User: What surface does this minibinder cover on its target, a HIRAN domain-containing protein from Bacteroidota?

Target sequence: MKRDYFLRFAIAGFSYYEGAIAFNKLKIGKKLKLKREPRNKYDKHAVALYRKGLKLGYIPRDKNRHLSLLLKNGGVKFDARVQKVNENEHPEIQVEVILYLLTPKKES

Starting binder: SAEESRQRKYAMAQHSLAGLQRHLAWEERDLARERGAGSPRDEILNTEFYVGTFQNSDRRLLEYLAELAAQ

Folding the sequences together gives this model.
């Protein structure tokens, strides 16, 4: 499978869910799951992020529309990976994610 | 050290719990208002979903804090 850059973002709302439970296991390169929330009353394009069943937060609202539509329609796959973990002085730790679009390799 | 790491995990989880409980209280208030006002069934079901989601995270964070305290 060919991986093409699609999106990079900080997880929105990381401090409001189960991110604190997952934090010491969220290392660069770890795979995350994407789940659409089409019934989200605040944003029908909401896409949540999970690690091993722990909810980490969302893709930022201003960056989620095209991804949400692609996930809804199916037929494409994404690879979401932890890209950066900021262990700074703030209690809320910001985790950045890179998202790749997975496409079949072209045959020559 | 292990104790410093445990204290950092505990503090981070406490911070998350405080924010989560505030959001849970907001959703619980919305649910009560929606039920009292006879809001559309889909709106009530949506708010019930988020109340349940926050309750589950609250329970998991409290269990995690208890586990850290027992170490």
């Amino acid at each position: 499978m060919k991986r093409d850059y699609f999106l990079r973002f900080a997880i929105a709302g990381f401090s409001y869910y189960e991110g604190a439970i997952a934090f010491n296991k969220l290392k660069i390169g770890k795979k995350l799951k994407l789940k659409r929330e089409p019934r989200n009353k605040y944003d029908k394009h909401a896409v949540a992020l999970y690690r091993k069943g722990l909810k980490l937060g969302y893709i930022p609202r201003d960056k989620n529309r095209h991804l949400s539509l692609l996930l809804k329609n199916g037929g494409v796959k994404f690879d979401a990976r932890v890209q950066k973990v900021n262990e700074n002085e703030h209690p809320e730790i910001q985790v950045e994610v890179i998202l790749y679009l997975l496409t079949p390799k072209k045959e020559s | 050290s292990a104790e410093e790491s445990r204290q950092r995990k505990y503090a981070m989880a406490q911070h998350s719990l405080a924010g989560l409980q505030r959001h849970l209280a907001w959703e619980e208030r919305d649910l009560a208002r929606e039920r009292g006002a006879g809001s559309p069934r889909d709106e009530i079901l949506n708010t019930e979903f988020y109340v349940g989601t926050f309750q589950n995270s609250d329970r998991r964070l409290l269990e995690y804090l208890a586990e850290l305290a027992a170490q």

Expert: The site is mostly loops, with some helix and strand. It includes an aromatic-rich stretch of the target from F14 to N24, a largely polar loop carrying E37, R39, N40, K41 and Y42, and the segment from G53 to K55. The binder has 71 residues and two helices. All structures here are predicted, and the binding outcomes are computed from them, not measured. Each round is compared with the template, the best design so far.

User: What does K9M+L20V do to the starting binder?

Expert: Both residues are in helix 1, with unknown contacts because the starting design cannot be placed reliably on the target. Computed binding goes down. The variant's placement is also uncertain, so contacts offer no explanation, and the start remains the template.

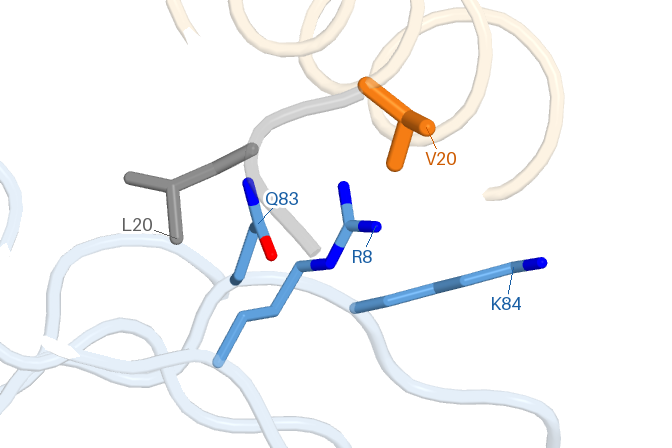
Binder L20V is overlaid in the variant's pose near target R8, Q83 and K84, with the old side chain gray, the new one orange and target residues blue. Throughout, dashed lines are the polar contacts of just the one model drawn; only those that persist from model to model count as bonds in the text.

User: How about R8W+N56L?

Expert: Binder R8 lies in helix 1 and N56 in helix 2, neither with a known partner. The predicted effect is negative. Trading these polar residues for hydrophobic ones yields no dependable binding mode, and the pair is dropped.

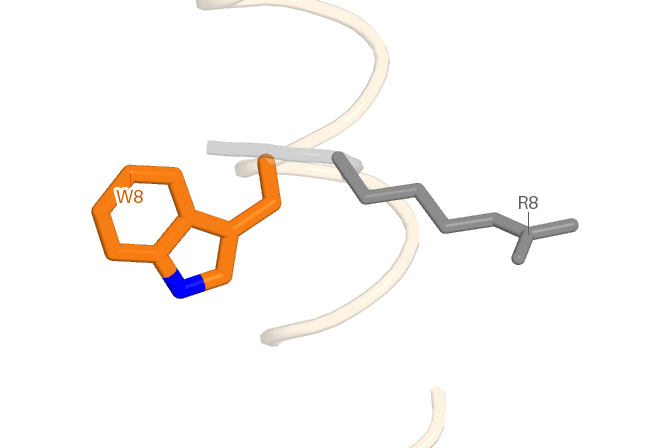
Binder R8W is overlaid in the variant's pose, with no target residue near enough to draw.

User: And L61A alone?

Expert: This trims a helix 2 leucine whose contacts are likewise undefined. Computed binding goes down, so L61 stays. The complex is still unresolved, though the result suggests that the larger hydrophobic side chain contributes something.

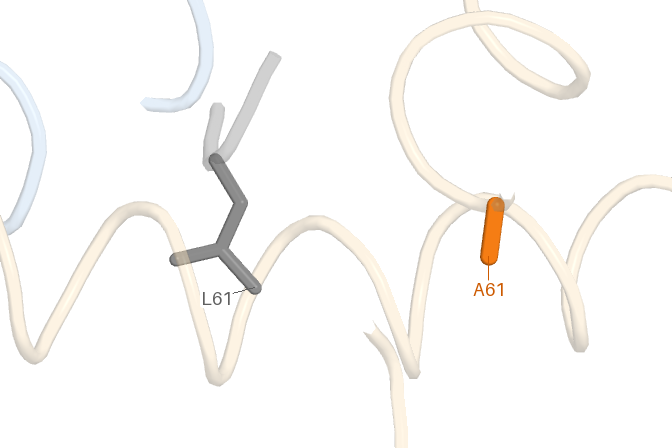
Binder L61A appears superimposed in the variant's pose, without nearby target residues.

User: What happens with S5L+G19L?

Expert: Two small helix 1 residues with no assignable contacts become leucines. Computed binding goes up, making this the new template. The binder now has a defined position, with L19 against target Y16 and L5 grazing target N24. Leucine favors a helix more than glycine does and offers a nonpolar surface to the ring, so G19L is the likelier contributor, though neither mutation is tested alone.

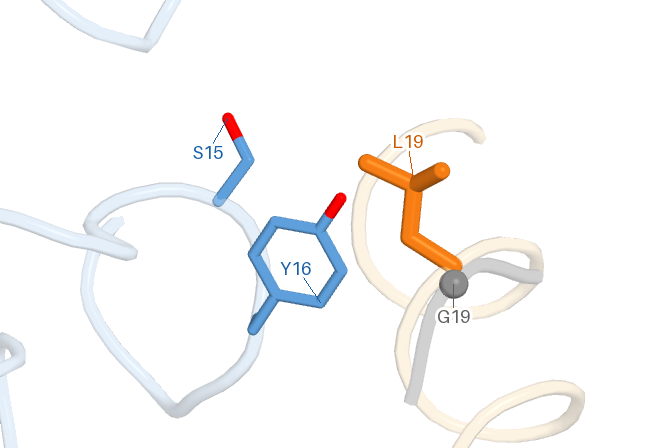
Binder G19L is shown beside target S15 and Y16.

User: What does H23W do on that template?

Expert: Binder H23, one turn along helix 1 from L19, only brushes target Y16. The predicted effect is strongly negative, and the template stands. The variant has no reliable placement, perhaps because the bulky indole cannot fit beside that tyrosine.

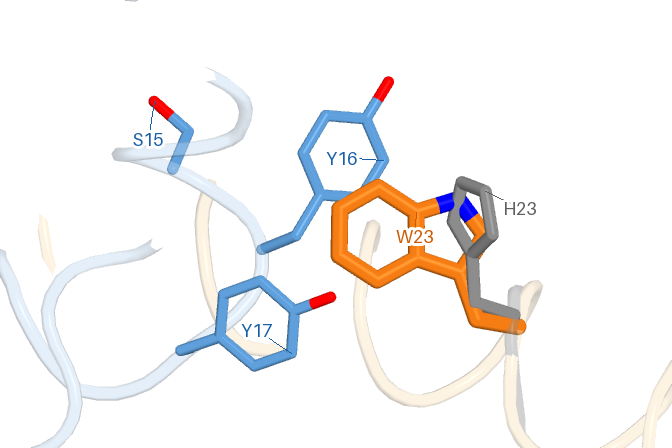
Binder H23W is laid onto the template's pose near target S15, Y16 and Y17.

User: How does K9R+L19F fare?

Expert: In helix 1, K9 rests against target N24 and L19 against target Y16. Computed binding goes down sharply, and the binder loses its defined position. Phenylalanine may crowd the tyrosine where leucine fits, but the arginine could also be responsible. Neither is kept.

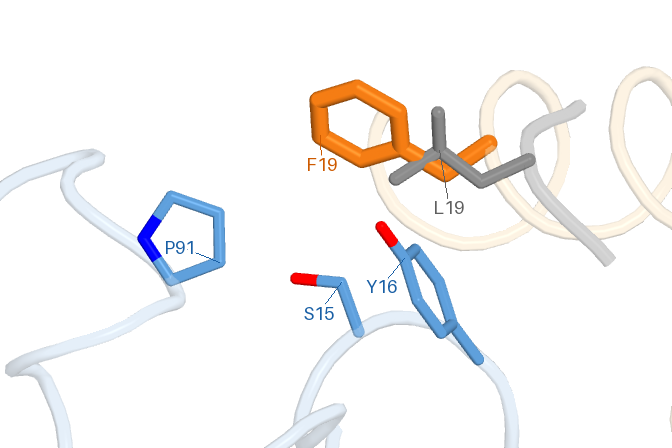
Binder L19F appears with target S15, Y16 and P91.

User: What about T53Y?

Expert: Binder T53, in helix 2, makes glancing contact with target K55. Here the predicted effect is negative, so threonine stays. No trustworthy contacts emerge for the variant, which leaves a lack of room for the ring as only a guess.

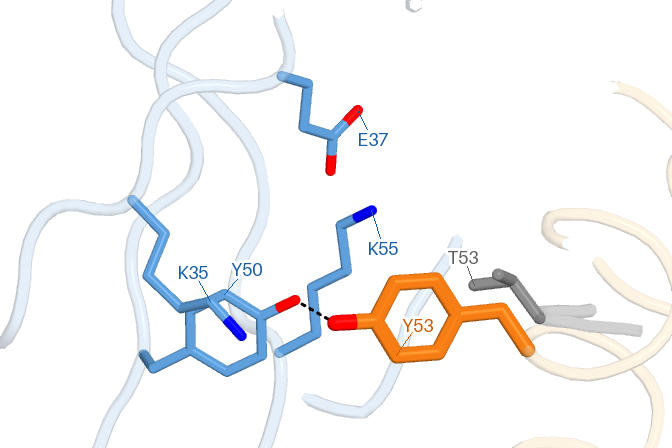
Binder T53Y is drawn among target K35, E37, Y50 and K55.

User: And H23N?

Expert: The template still has the histidine that skims target Y16. The predicted effect is positive, and H23N joins S5L+G19L in the template. Asparagine settles against Y16 more fully despite being smaller. Taken with the tryptophan result, this suggests that a compact side chain lets helix 1 sit closer to the target.

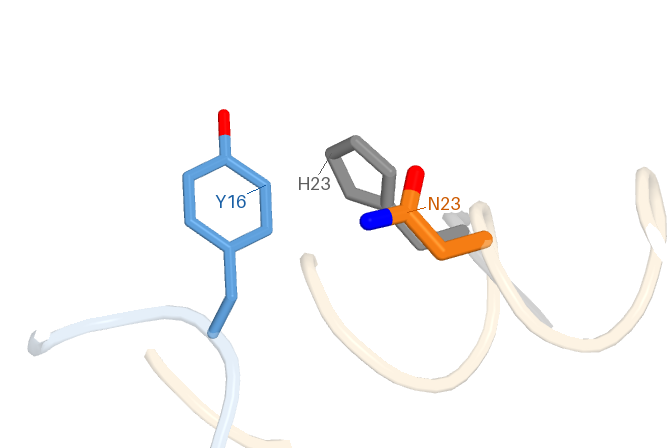
Binder H23N is shown next to target Y16.

User: What comes of Y50M in the binder?

Expert: This helix 2 tyrosine hydrogen-bonds to target E37 and N40 and leans on N40. Computed binding goes up by a large margin, and the mutation is carried forward. M50 lies against target N40, K41 and Y42. Nearby, target R39 gains a salt bridge from binder D42 and packing from L45, while binder N46 exchanges a hydrogen bond to its backbone for one to its side chain. Flexible methionine probably lets the helix seat better along this loop, outweighing the tyrosine's lost hydrogen bonds.

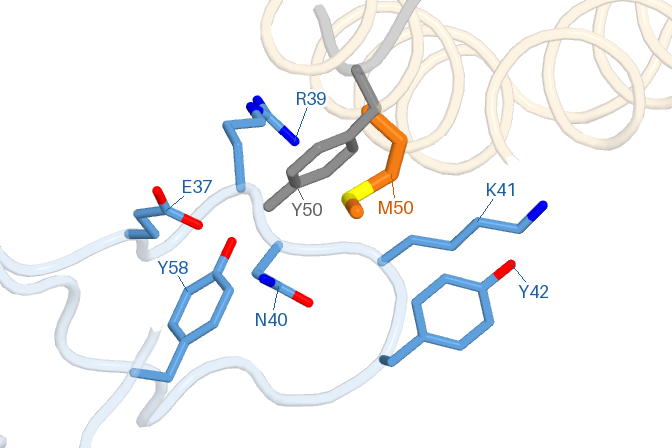
Binder Y50M is shown with target E37, R39, N40, K41, Y42 and Y58.

User: How does F54P compare?

Expert: Binder F54, in helix 2, presses against target Y17. The predicted effect is negative and large, so the template is unchanged. Proline makes no lasting target contact. Also gone are binder T53's hydrogen bond to target K55, and the packing of binder S57 and R60 against target Y17 and L54, respectively. Proline likely distorts the helix as well as removing an aromatic contact.

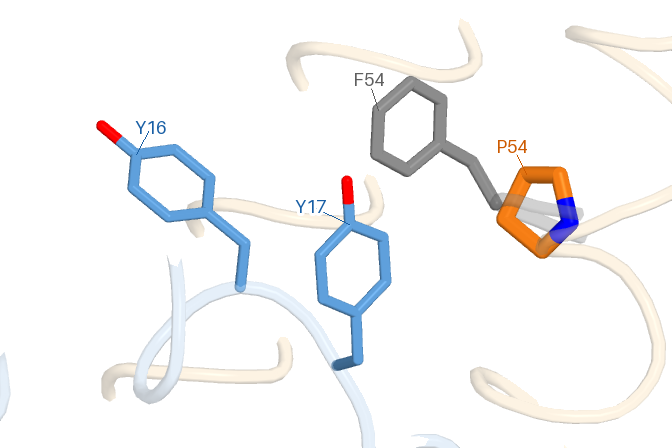
Binder F54P appears beside target Y16 and Y17.

User: What does R8K do?

Expert: Binder R8, in helix 1, has no persistent contact with the target. Computed binding is about the same, and the template keeps arginine. Lysine finds no steady partner either, as seems reasonable for a charge-preserving swap outside the interface.

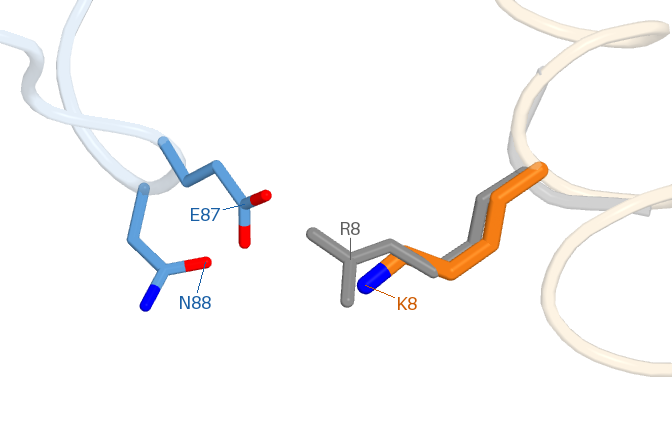
Binder R8K is drawn with target E87 and N88.

User: And N23F?

Expert: Binder N23 sits against target Y16. With phenylalanine, computed binding goes down steeply, and no clear binding mode remains. Asparagine stays. The series at this position fits a size limit: asparagine ranks above histidine, while both larger aromatics do badly.

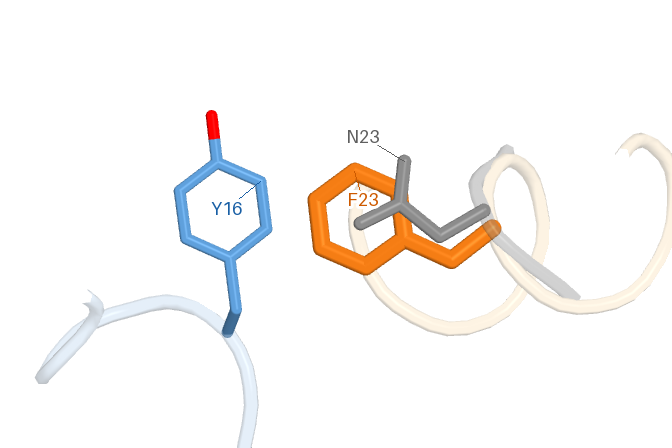
Binder N23F is superimposed on the template's pose beside target Y16.

User: What is the result of M12K+L45A?

Expert: M12 in helix 1 nestles among target F14, A20 and F23, while L45 in helix 2 lies along target R39. The pair has a strongly negative predicted effect and is discarded. The variant cannot be placed with confidence. A charge in that hydrophobic patch is a plausible cause, although shortening the leucine may also cost packing.

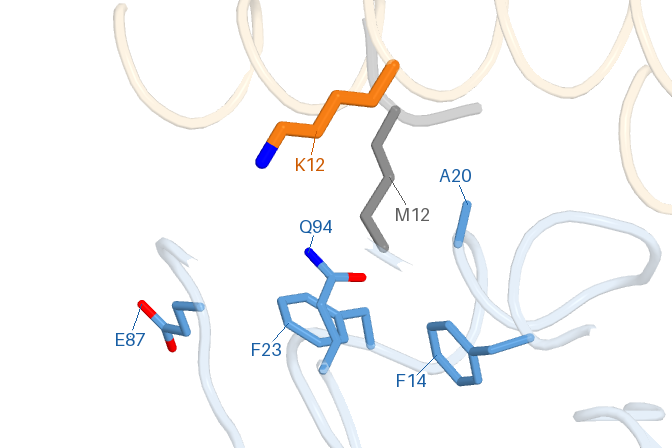
Binder M12K is laid onto the template's pose among target F14, A20, F23, E87 and Q94.

User: How about W26K?

Expert: Binder W26, in helix 1, just reaches target Y42. The predicted effect is roughly neutral, leaving the template as it is. Lysine hydrogen-bonds to Y42 but also brings its positive charge close to target K41, so the gain and the repulsion may cancel.

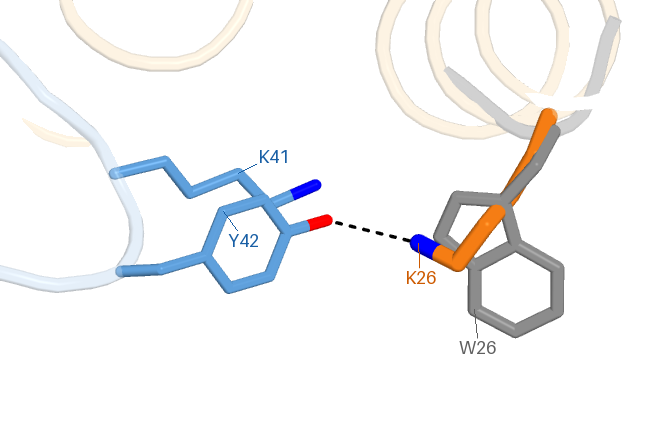
Binder W26K is shown near target K41 and Y42.

User: What happens with D30S?

Expert: Binder D30, farther along helix 1, forms a salt bridge with target K41. Computed binding hardly moves, and aspartate is retained. Serine only grazes K41, which suggests that this bridge adds little, as is common for ion pairs exposed to water.

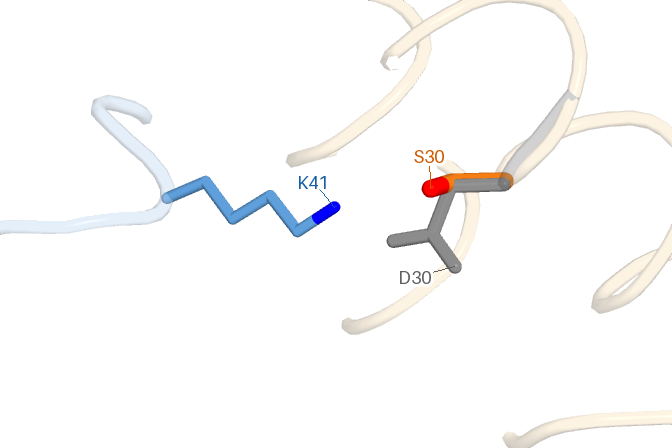
Binder D30S appears alongside target K41.

User: And L5E+L45Q?

Expert: Binder L5 lightly contacts target N24, and L45 rests on target R39. Computed binding stays about level, so neither mutation is adopted. E5 remains at the fringe by N24. Q45 keeps the packing on R39 and adds a hydrogen bond to it, while binder D42 loses its salt bridge there. One polar contact may simply replace another.

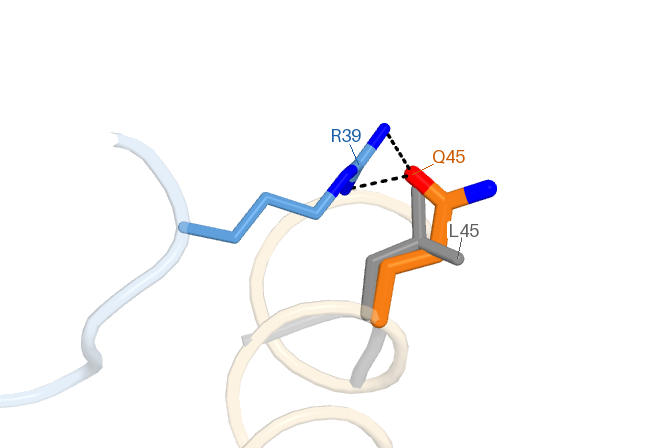
Binder L45Q is drawn beside target R39.

User: What does M12R+M50P do?

Expert: Binder M12 occupies the patch of target F14, A20 and F23, and M50 meets target N40, K41 and Y42. Computed binding goes far down, and both methionines stay. The variant has no dependable placement. Arginine may suit the nonpolar patch as poorly as lysine would, and proline may disrupt helix 2, but this round cannot separate the two.

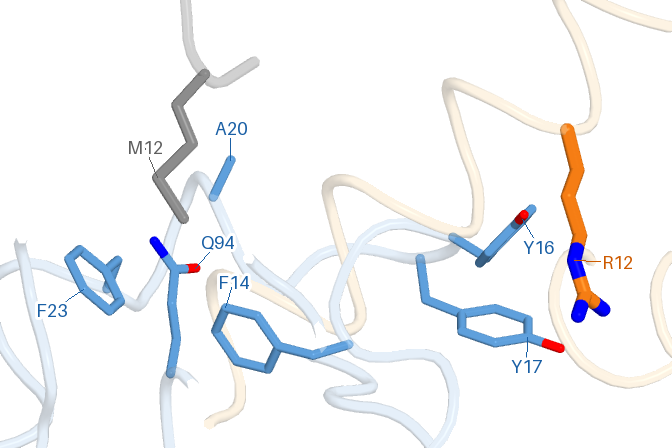
Binder M12R is overlaid on the template's pose near target F14, Y16, Y17, A20, F23 and Q94.

User: How does E27K+L45V fare?

Expert: E27 in helix 1 forms a salt bridge with target K41, and both hydrogen-bonds to and leans on target Y42. Binder L45 lies against target R39. The predicted effect is strongly negative, and the template holds.

K27 keeps the Y42 contacts and V45 still meets R39, but position 27's bridge is gone. Binder D42 and N46 also lose their polar bonds to R39, and binder K9 leaves target N24. New contacts, from binder E34 and T47 to target K41 and from binder T53 to target K55, do not compensate. Reversing the charge beside K41 may shift the interface, though valine, a poorer helix former, could contribute.

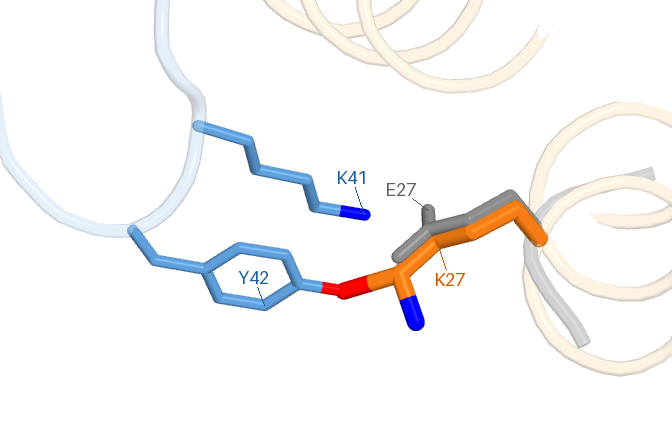
Binder E27K is shown with target K41 and Y42.

User: Which design ranks highest overall?

Expert: It is the one carrying S5L+G19L+H23N+Y50M, with computed binding far above the start and a confidently predicted interface.

Final binder: SAEELRQRKYAMAQHSLALLQRNLAWEERDLARERGAGSPRDEILNTEFMVGTFQNSDRRLLEYLAELAAQ

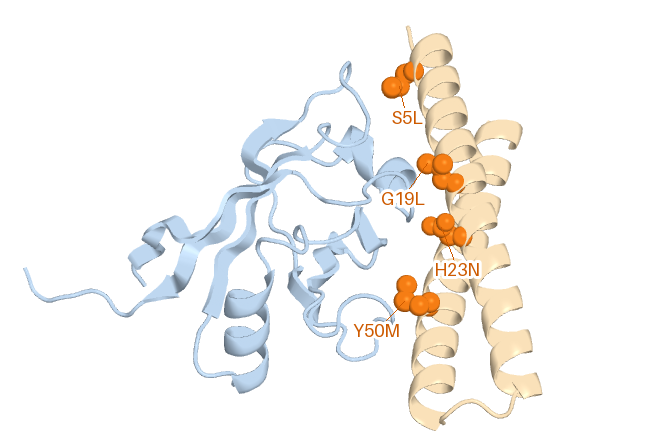
The whole final complex shows the target in pale blue and the binder in pale orange, with side chains that differ from the start as orange spheres.

User: What does this target want from a binder?

Expert: On helix 1, the predictions favor a hydrophobic M12 for target F14, A20 and F23, and a medium-sized aliphatic L19 with a compact N23 for target Y16. An acidic E27 suits target K41 and Y42. The evidence for positions 12, 19 and 27 comes from paired mutations, so it is less direct.

On helix 2, they favor flexible M50 over tyrosine against target N40 to Y42, with binder D42, L45 and N46 gathered around target R39. They also favor a small polar T53 by target K55, an aromatic F54 on target Y17, and a hydrophobic L61, which meets target I21 in the final model. Binder S16, F49, S57, R60 and Y64 make modelled contacts too, but are never varied.

Binder positions 5, 8, 26, 30 and 45 each tolerate at least one substitution with little computed change. The predictions argue against large aromatics at 23 and 53 and proline in helix 2, and, more tentatively, against phenylalanine at 19 and positive charge at 12 or 27.